The target was the CRISPR system Cms endoribonuclease Csm3.

Target sequence: MQLSGYKTIDGLIEVITGLHIGGSSTIIEIGGKDNPVIKHPVTNEPYIPGSSLKGKMRSLLEWKLQLIDTRGKVDGRENKDFGEVHKYRGIGCKEKDCPICVIFGTSADNAELGPTRLVVRDAFLYDKYREELKKNPDWSPFNLTEAKWENSINRITAKANPRNLERIITGAKFFFKMSYRVFNRGSTDGKGNNDCGDEGLFNFVLDGLRLIEKDVLGGAGSRGCGQVQFKILHNGAFKNLDSVSSADFPTVL

Starting minibinder: HSEEEIRKLNSHLMKMVVAGVVDDEDVEFLKDMFPKYHENHGSGGISEEEIDRMFDLYEKYKKKYQ

All structures and binding effects described here were predicted by computation, not measured.

## Trial 1: Phe34 to Leu

Phe34, on the binder's second helix, rested against the target's Leu65. Introduced into the starting design, which served as the template, Phe34 to Leu was a predicted setback for binding. The variant could not be placed reliably on the target. Leucine is hydrophobic too, but it may have covered Leu65 less well than the larger ring.

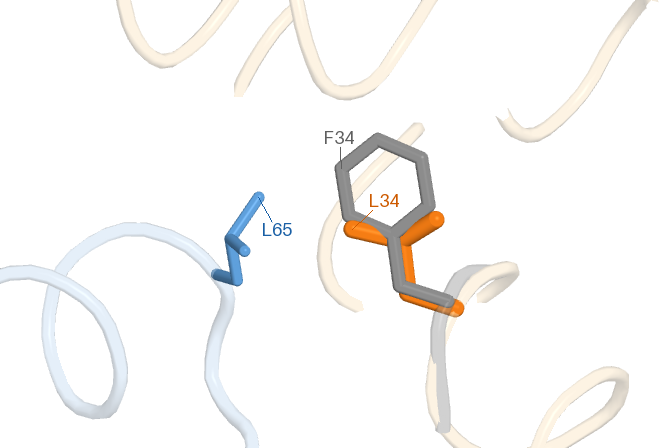
Phe34 to Leu is overlaid on the template's pose beside target Leu65, with the old side chain gray, the new one orange and the target blue. Each close-up shows one of several predicted models, with close polar atoms joined by dashes; only those that persist from model to model count as bonds in the text.

## Trial 2: Arg7 to Leu and Val18 to Phe

On the binder's first helix, Arg7 formed a salt bridge with target Asp97, while Val18 nestled among target Leu61, Leu65, Phe204 and Asp207. The expected effect of Arg7 to Leu with Val18 to Phe was weaker binding. No dependable bound arrangement emerged. Losing the charge pair, crowding the valine's site, or both could have been responsible.

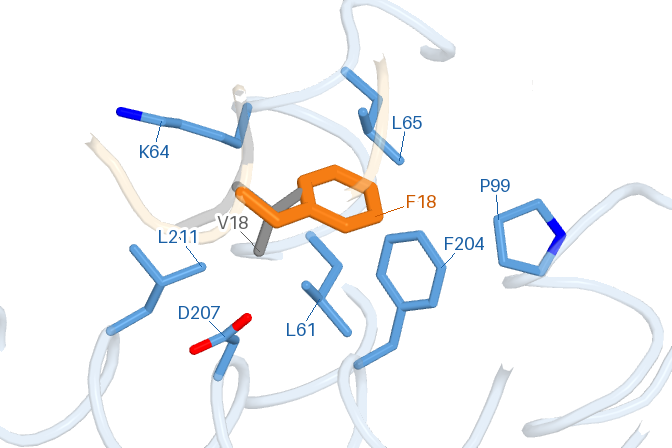
Val18 to Phe is superimposed on the template's pose among target Leu61, Leu65, Phe204 and Asp207.

## Trial 3: Val18 to Lys

Val18 alone was changed, at its mostly hydrophobic contact site. In this binder, Val18 to Lys reduced predicted binding, and the binder's position became uncertain. Although lysine could in principle pair with target Asp207, putting a charge among leucines and a phenylalanine probably cost more than it returned.

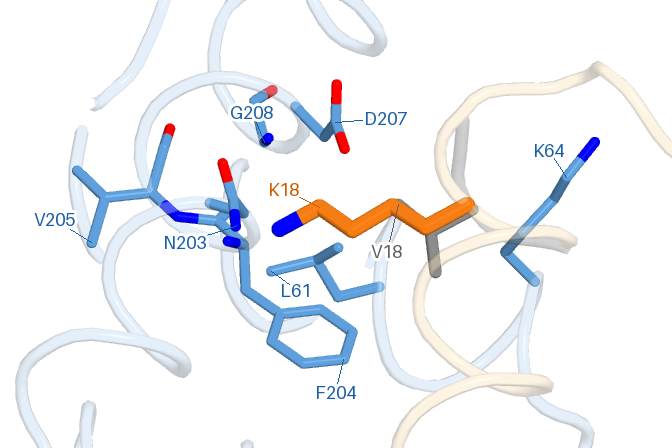
Val18 to Lys is laid over the template's pose near target Leu61, Lys64, Phe204 and Asp207.

## Trial 4: Met14 to Tyr and Glu39 to Ala

Met14, on the first helix, lay against target Leu65, Pro99 and Phe204, and Glu39, on the second, met target Tyr88. When Met14 to Tyr and Glu39 to Ala were put into the binder, computed affinity fell. The new contacts could not be established. A rigid, polar-tipped ring may have fitted less well than flexible methionine, but neither mutation was tested alone.

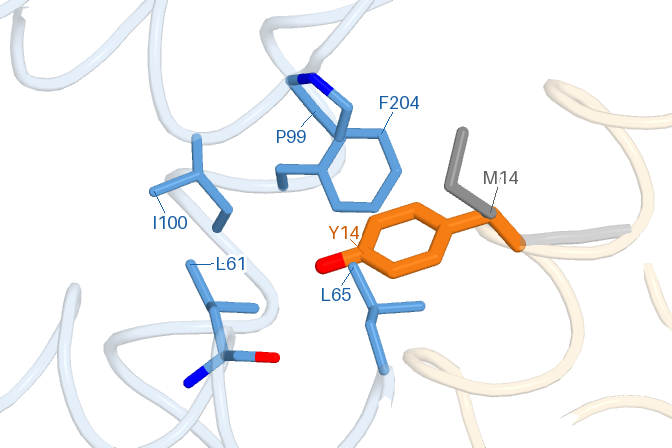
Met14 to Tyr is overlaid on the template's pose beside target Leu65, Pro99 and Phe204.

## Trial 5: Glu39 to Leu

Glu39 to Leu replaced the acidic side chain beside target Tyr88 with a nonpolar one. The prediction was weakened binding relative to the template, with no clear docking position. Leucine can pack against an aromatic ring, so the result suggested that glutamate offered something more, perhaps reach or polarity.

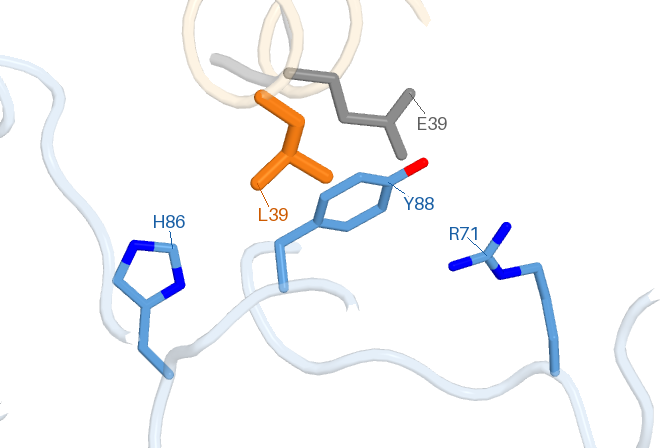
Glu39 to Leu is superimposed on the template's pose near target Arg71, His86 and Tyr88.

## Trial 6: Arg7 to Asn

The binder's Arg7 both lay against target Asp97 and paired with its charge. Introduced into the template, Arg7 to Asn was a setback for modelled binding. The complex was too uncertain to show new contacts, but short, neutral asparagine cannot form a salt bridge, which plausibly explained the loss.

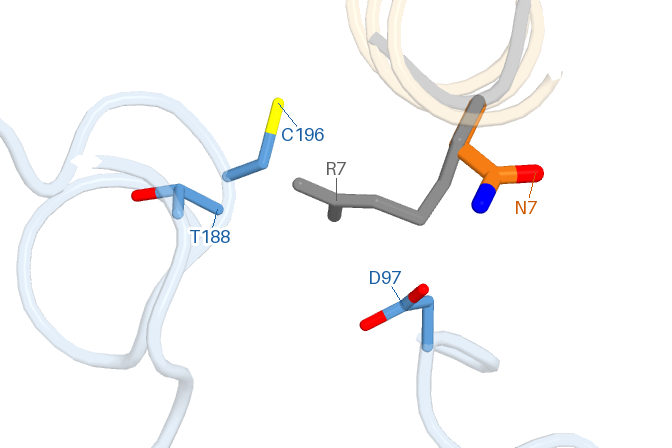
Arg7 to Asn is laid over the template's pose near target Asp97, Thr188 and Cys196.

## Trial 7: Lys31 to Asn

Lys31, on the second helix, leaned on target Gln66 and hydrogen-bonded to it through the binder's backbone. The expected effect of Lys31 to Asn was weaker binding, and no trustworthy placement was found. Asparagine retains the same backbone groups, so the lost length or positive charge was the likelier cause.

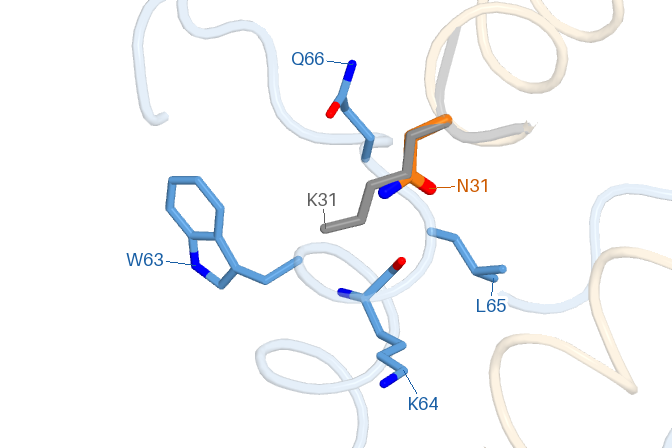
Lys31 to Asn is overlaid on the template's pose beside target Trp63, Lys64, Leu65 and Gln66.

## Trial 8: Lys8 to Thr and Glu39 to Asp

Lys8, on the first helix, touched target Cys196, and Glu39 touched target Tyr88. In this binder, Lys8 to Thr with Glu39 to Asp reduced predicted binding. How the variant sat on the target remained unclear. Both side chains became shorter and may have fallen short of their partners, though their effects could not be separated.

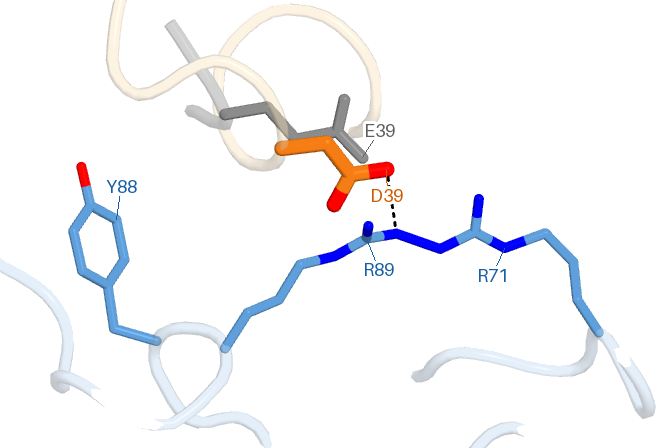
Glu39 to Asp is shown with target Arg71, Tyr88 and Arg89.

## Trial 9: Lys31 to Arg

The template was still the starting design, in which Lys31 contacted target Gln66. When Lys31 to Arg was put into the binder, predicted affinity rose sharply, and this variant became the template.

Arg31 kept the earlier contacts and added hydrogen bonds to target Gln66 and to the backbone of target Trp63 and Lys64. The binder's neighboring Asp32 also gained a hydrogen bond to Gln66. Trp63 and Lys64 lay near the end of a target helix, where backbone carbonyls often lack partners. Arginine's broad guanidinium group probably served these acceptors better than lysine's amine could.

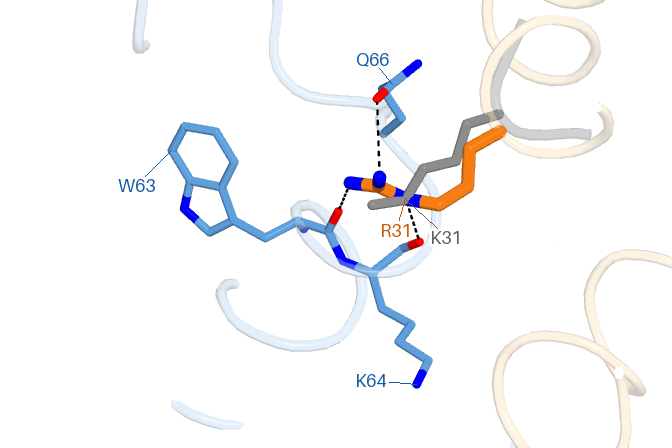
Lys31 to Arg is shown beside target Trp63, Lys64 and Gln66.

## Trial 10: Ala19 to Lys

Ala19, on the first helix, only grazed target Asp207. For Ala19 to Lys, the prediction was greatly weakened binding relative to the template. No reliable complex emerged to show a salt bridge with Asp207. Crowding, or repulsion from the target's nearby Arg210, was a possible explanation.

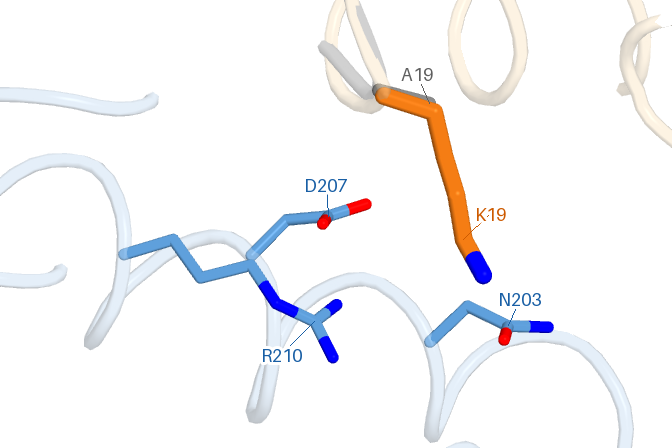
Ala19 to Lys is superimposed on the template's pose near target Asn203, Asp207 and Arg210.

## Trial 11: Asp32 to Glu and His41 to Gly

In the template, Asp32 on the second helix hydrogen-bonded to target Gln66, and His41 in the following loop rested on target Lys94. Introduced together, Asp32 to Glu and His41 to Gly were a predicted improvement for binding, and both were carried forward.

Glu32 merely brushed Gln66, and Gly41 scarcely reached target Glu95, so the contacts did not explain the gain. Glycine may have let the loop settle more comfortably, but neither mutation could be credited alone.

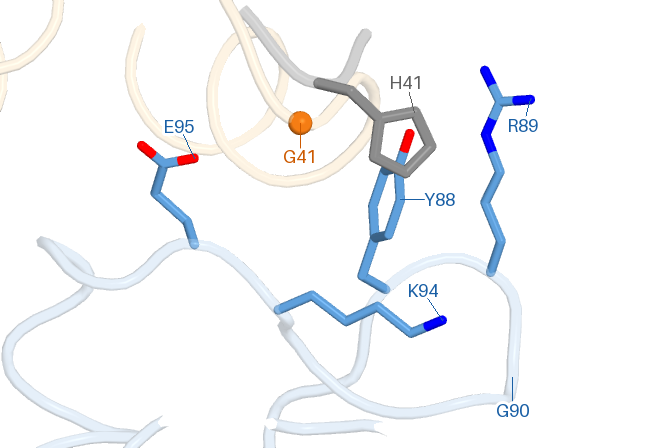
His41 to Gly is shown near target Tyr88, Lys94 and Glu95.

## Trial 12: Phe34 to Val

The ring of the binder's Phe34 still lay on target Leu65. The expected effect of Phe34 to Val was much weaker binding, and the variant had no well-defined place on the target. Like leucine, valine probably offered too little hydrophobic surface, and its branching next to the backbone also suits helices poorly.

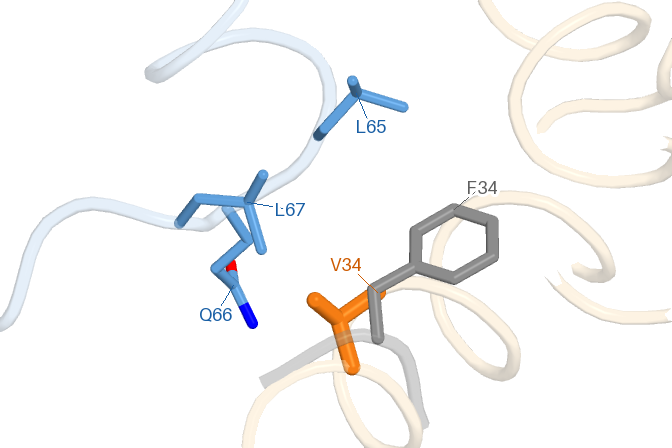
Phe34 to Val is laid over the template's pose beside target Leu65, Gln66 and Leu67.

## Trial 13: Glu28 to Lys and Arg31 to Lys

On the second helix, Glu28 had no consistent partner on the target, whereas Arg31 hydrogen-bonded to target Trp63, Lys64 and Gln66. In this binder, Glu28 to Lys with Arg31 to Lys greatly reduced computed binding.

Lys28 likewise found no lasting partner, and Lys31 touched Gln66 without the hydrogen bonds. A bond gained between binder Lys15 and the backbone of target Gly200 did not compensate. Given trial 9, losing arginine was probably the main cause, although Lys28 may have contributed.

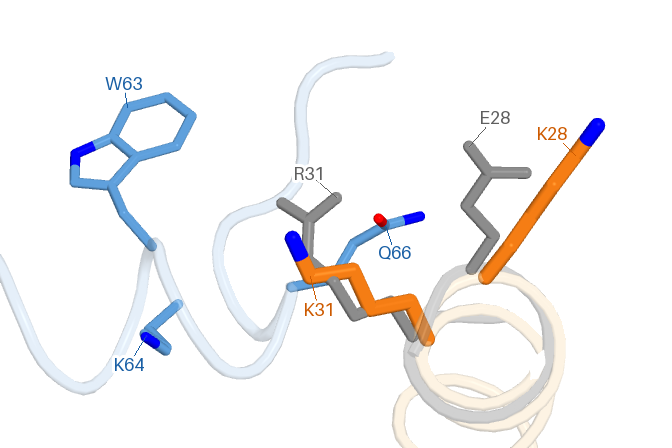
Arg31 to Lys and Glu28 to Lys are shown with target Trp63, Lys64 and Gln66.

## Trial 14: Ser11 to Thr

Ser11, on the first helix, sat against target Cys196. When Ser11 to Thr was put into the binder, modelled affinity rose substantially, and the mutation joined the template.

Thr11 kept the same partner, but contacts shifted elsewhere. Binder Lys15 hydrogen-bonded to the backbone of target Gly200, the backbones of binder His38 and target Lys94 formed a hydrogen bond, and binder Arg7 no longer lay close to the like charge of target Lys96. Threonine's extra methyl group may have filled a small space and adjusted how the whole binder sat.

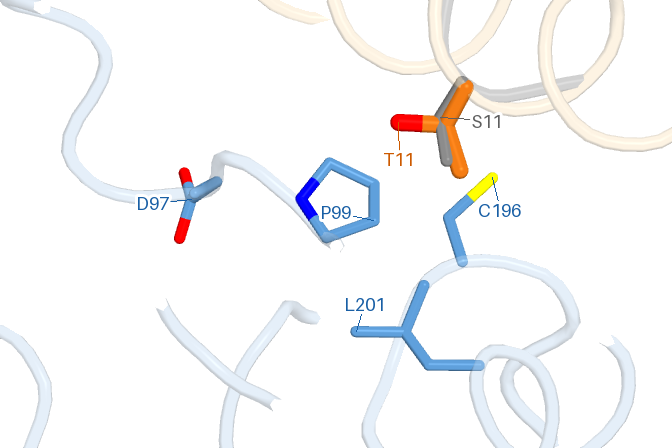
Ser11 to Thr is shown among target Asp97, Pro99, Cys196 and Leu201.

## Trial 15: Pro35 to Phe

Pro35, on the second helix, made only glancing contact with target Leu65, Gln66 and Leu67. For Pro35 to Phe, the prediction was far weaker binding than the template's.

Phe35 reached target Asp69 and Arg71, and binder Glu4 met target Thr188, but Arg31 lost its hydrogen bonds to Gln66. The bulky ring apparently gained its contacts at the expense of more valuable ones.

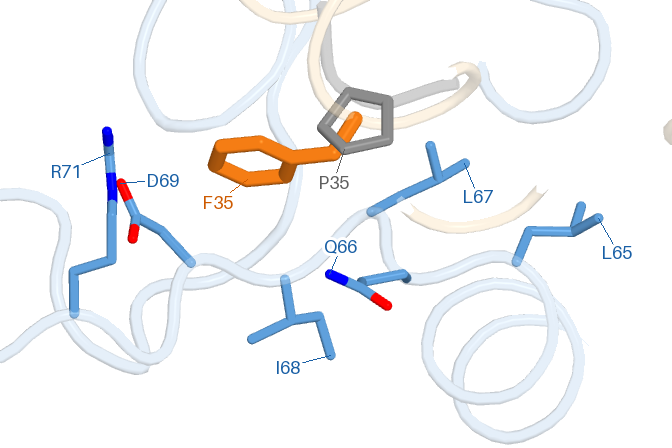
Pro35 to Phe is shown near target Gln66, Leu67, Asp69 and Arg71.

## Trial 16: Phe34 to Trp

Phe34 to Trp enlarged the aromatic side chain that faced target Leu65. Introduced into the template, it was a large setback for predicted binding.

Trp34 still met Leu65, and binder Pro35 settled against target Gln66. However, binder Val17 lost contact with Leu65, and the backbone of Arg31 lost its hydrogen bond to Gln66. The larger ring probably displaced its neighbors, which, alongside the leucine and valine results, suggested a narrow size preference.

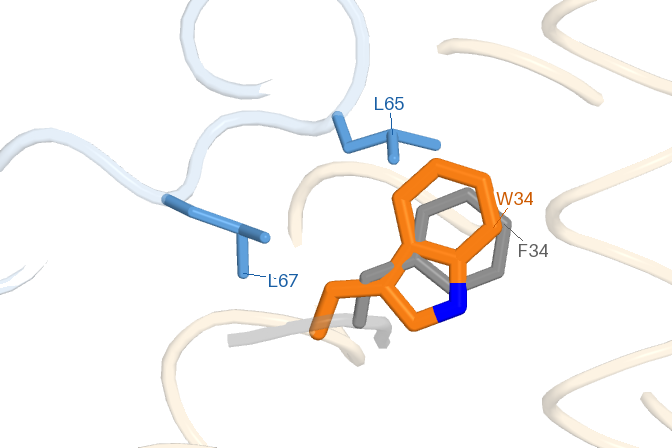
Phe34 to Trp is shown beside target Leu65 and Leu67.

## What the target favored

The best design was the variant from trial 14, carrying Ser11 to Thr, Lys31 to Arg, Asp32 to Glu and His41 to Gly. It had a well-defined modelled interface and was predicted to bind far better than the start.

Final sequence: HSEEEIRKLNTHLMKMVVAGVVDDEDVEFLREMFPKYHENGGSGGISEEEIDRMFDLYEKYKKKYQ

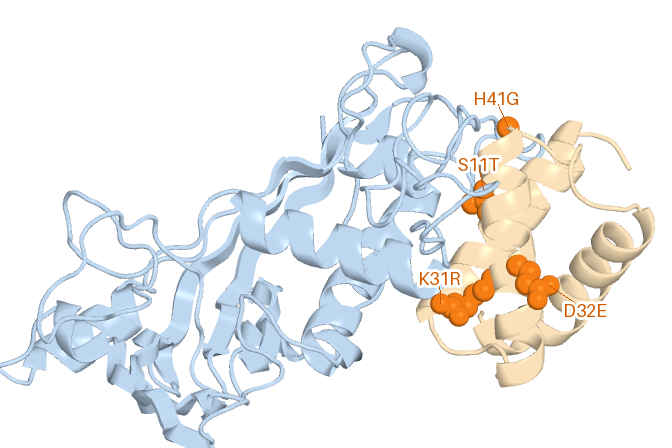
The final complex is shown with the target pale blue, the binder pale orange and the side chains that differ from the start as orange spheres.

The predictions favored a closely fitted hydrophobic center, with binder Met14, Val17, Val18 and Phe34 gathered around target Leu65, and Met14 and Val18 also meeting Phe204. Phenylalanine outperformed both smaller and larger replacements at position 34, and threonine was preferred to serine at position 11, against target Cys196.

Around that center, they favored polar side chains with the reach to meet specific partners: Arg31 for target Gln66 and the backbone of Trp63 and Lys64, and Arg7 for target Asp97. Binder Lys15 and His38 also bonded to the target's backbone, though neither was varied. Glu32 and Gly41 were supported only as a pair, and no variant that replaced Glu39 did better.

The predictions argued against lysine at binder positions 18 and 19, short neutral side chains at 7 and 31, and a bulky ring at 35. Extra contact was a poor trade when it disturbed the hydrogen bonds of Arg31.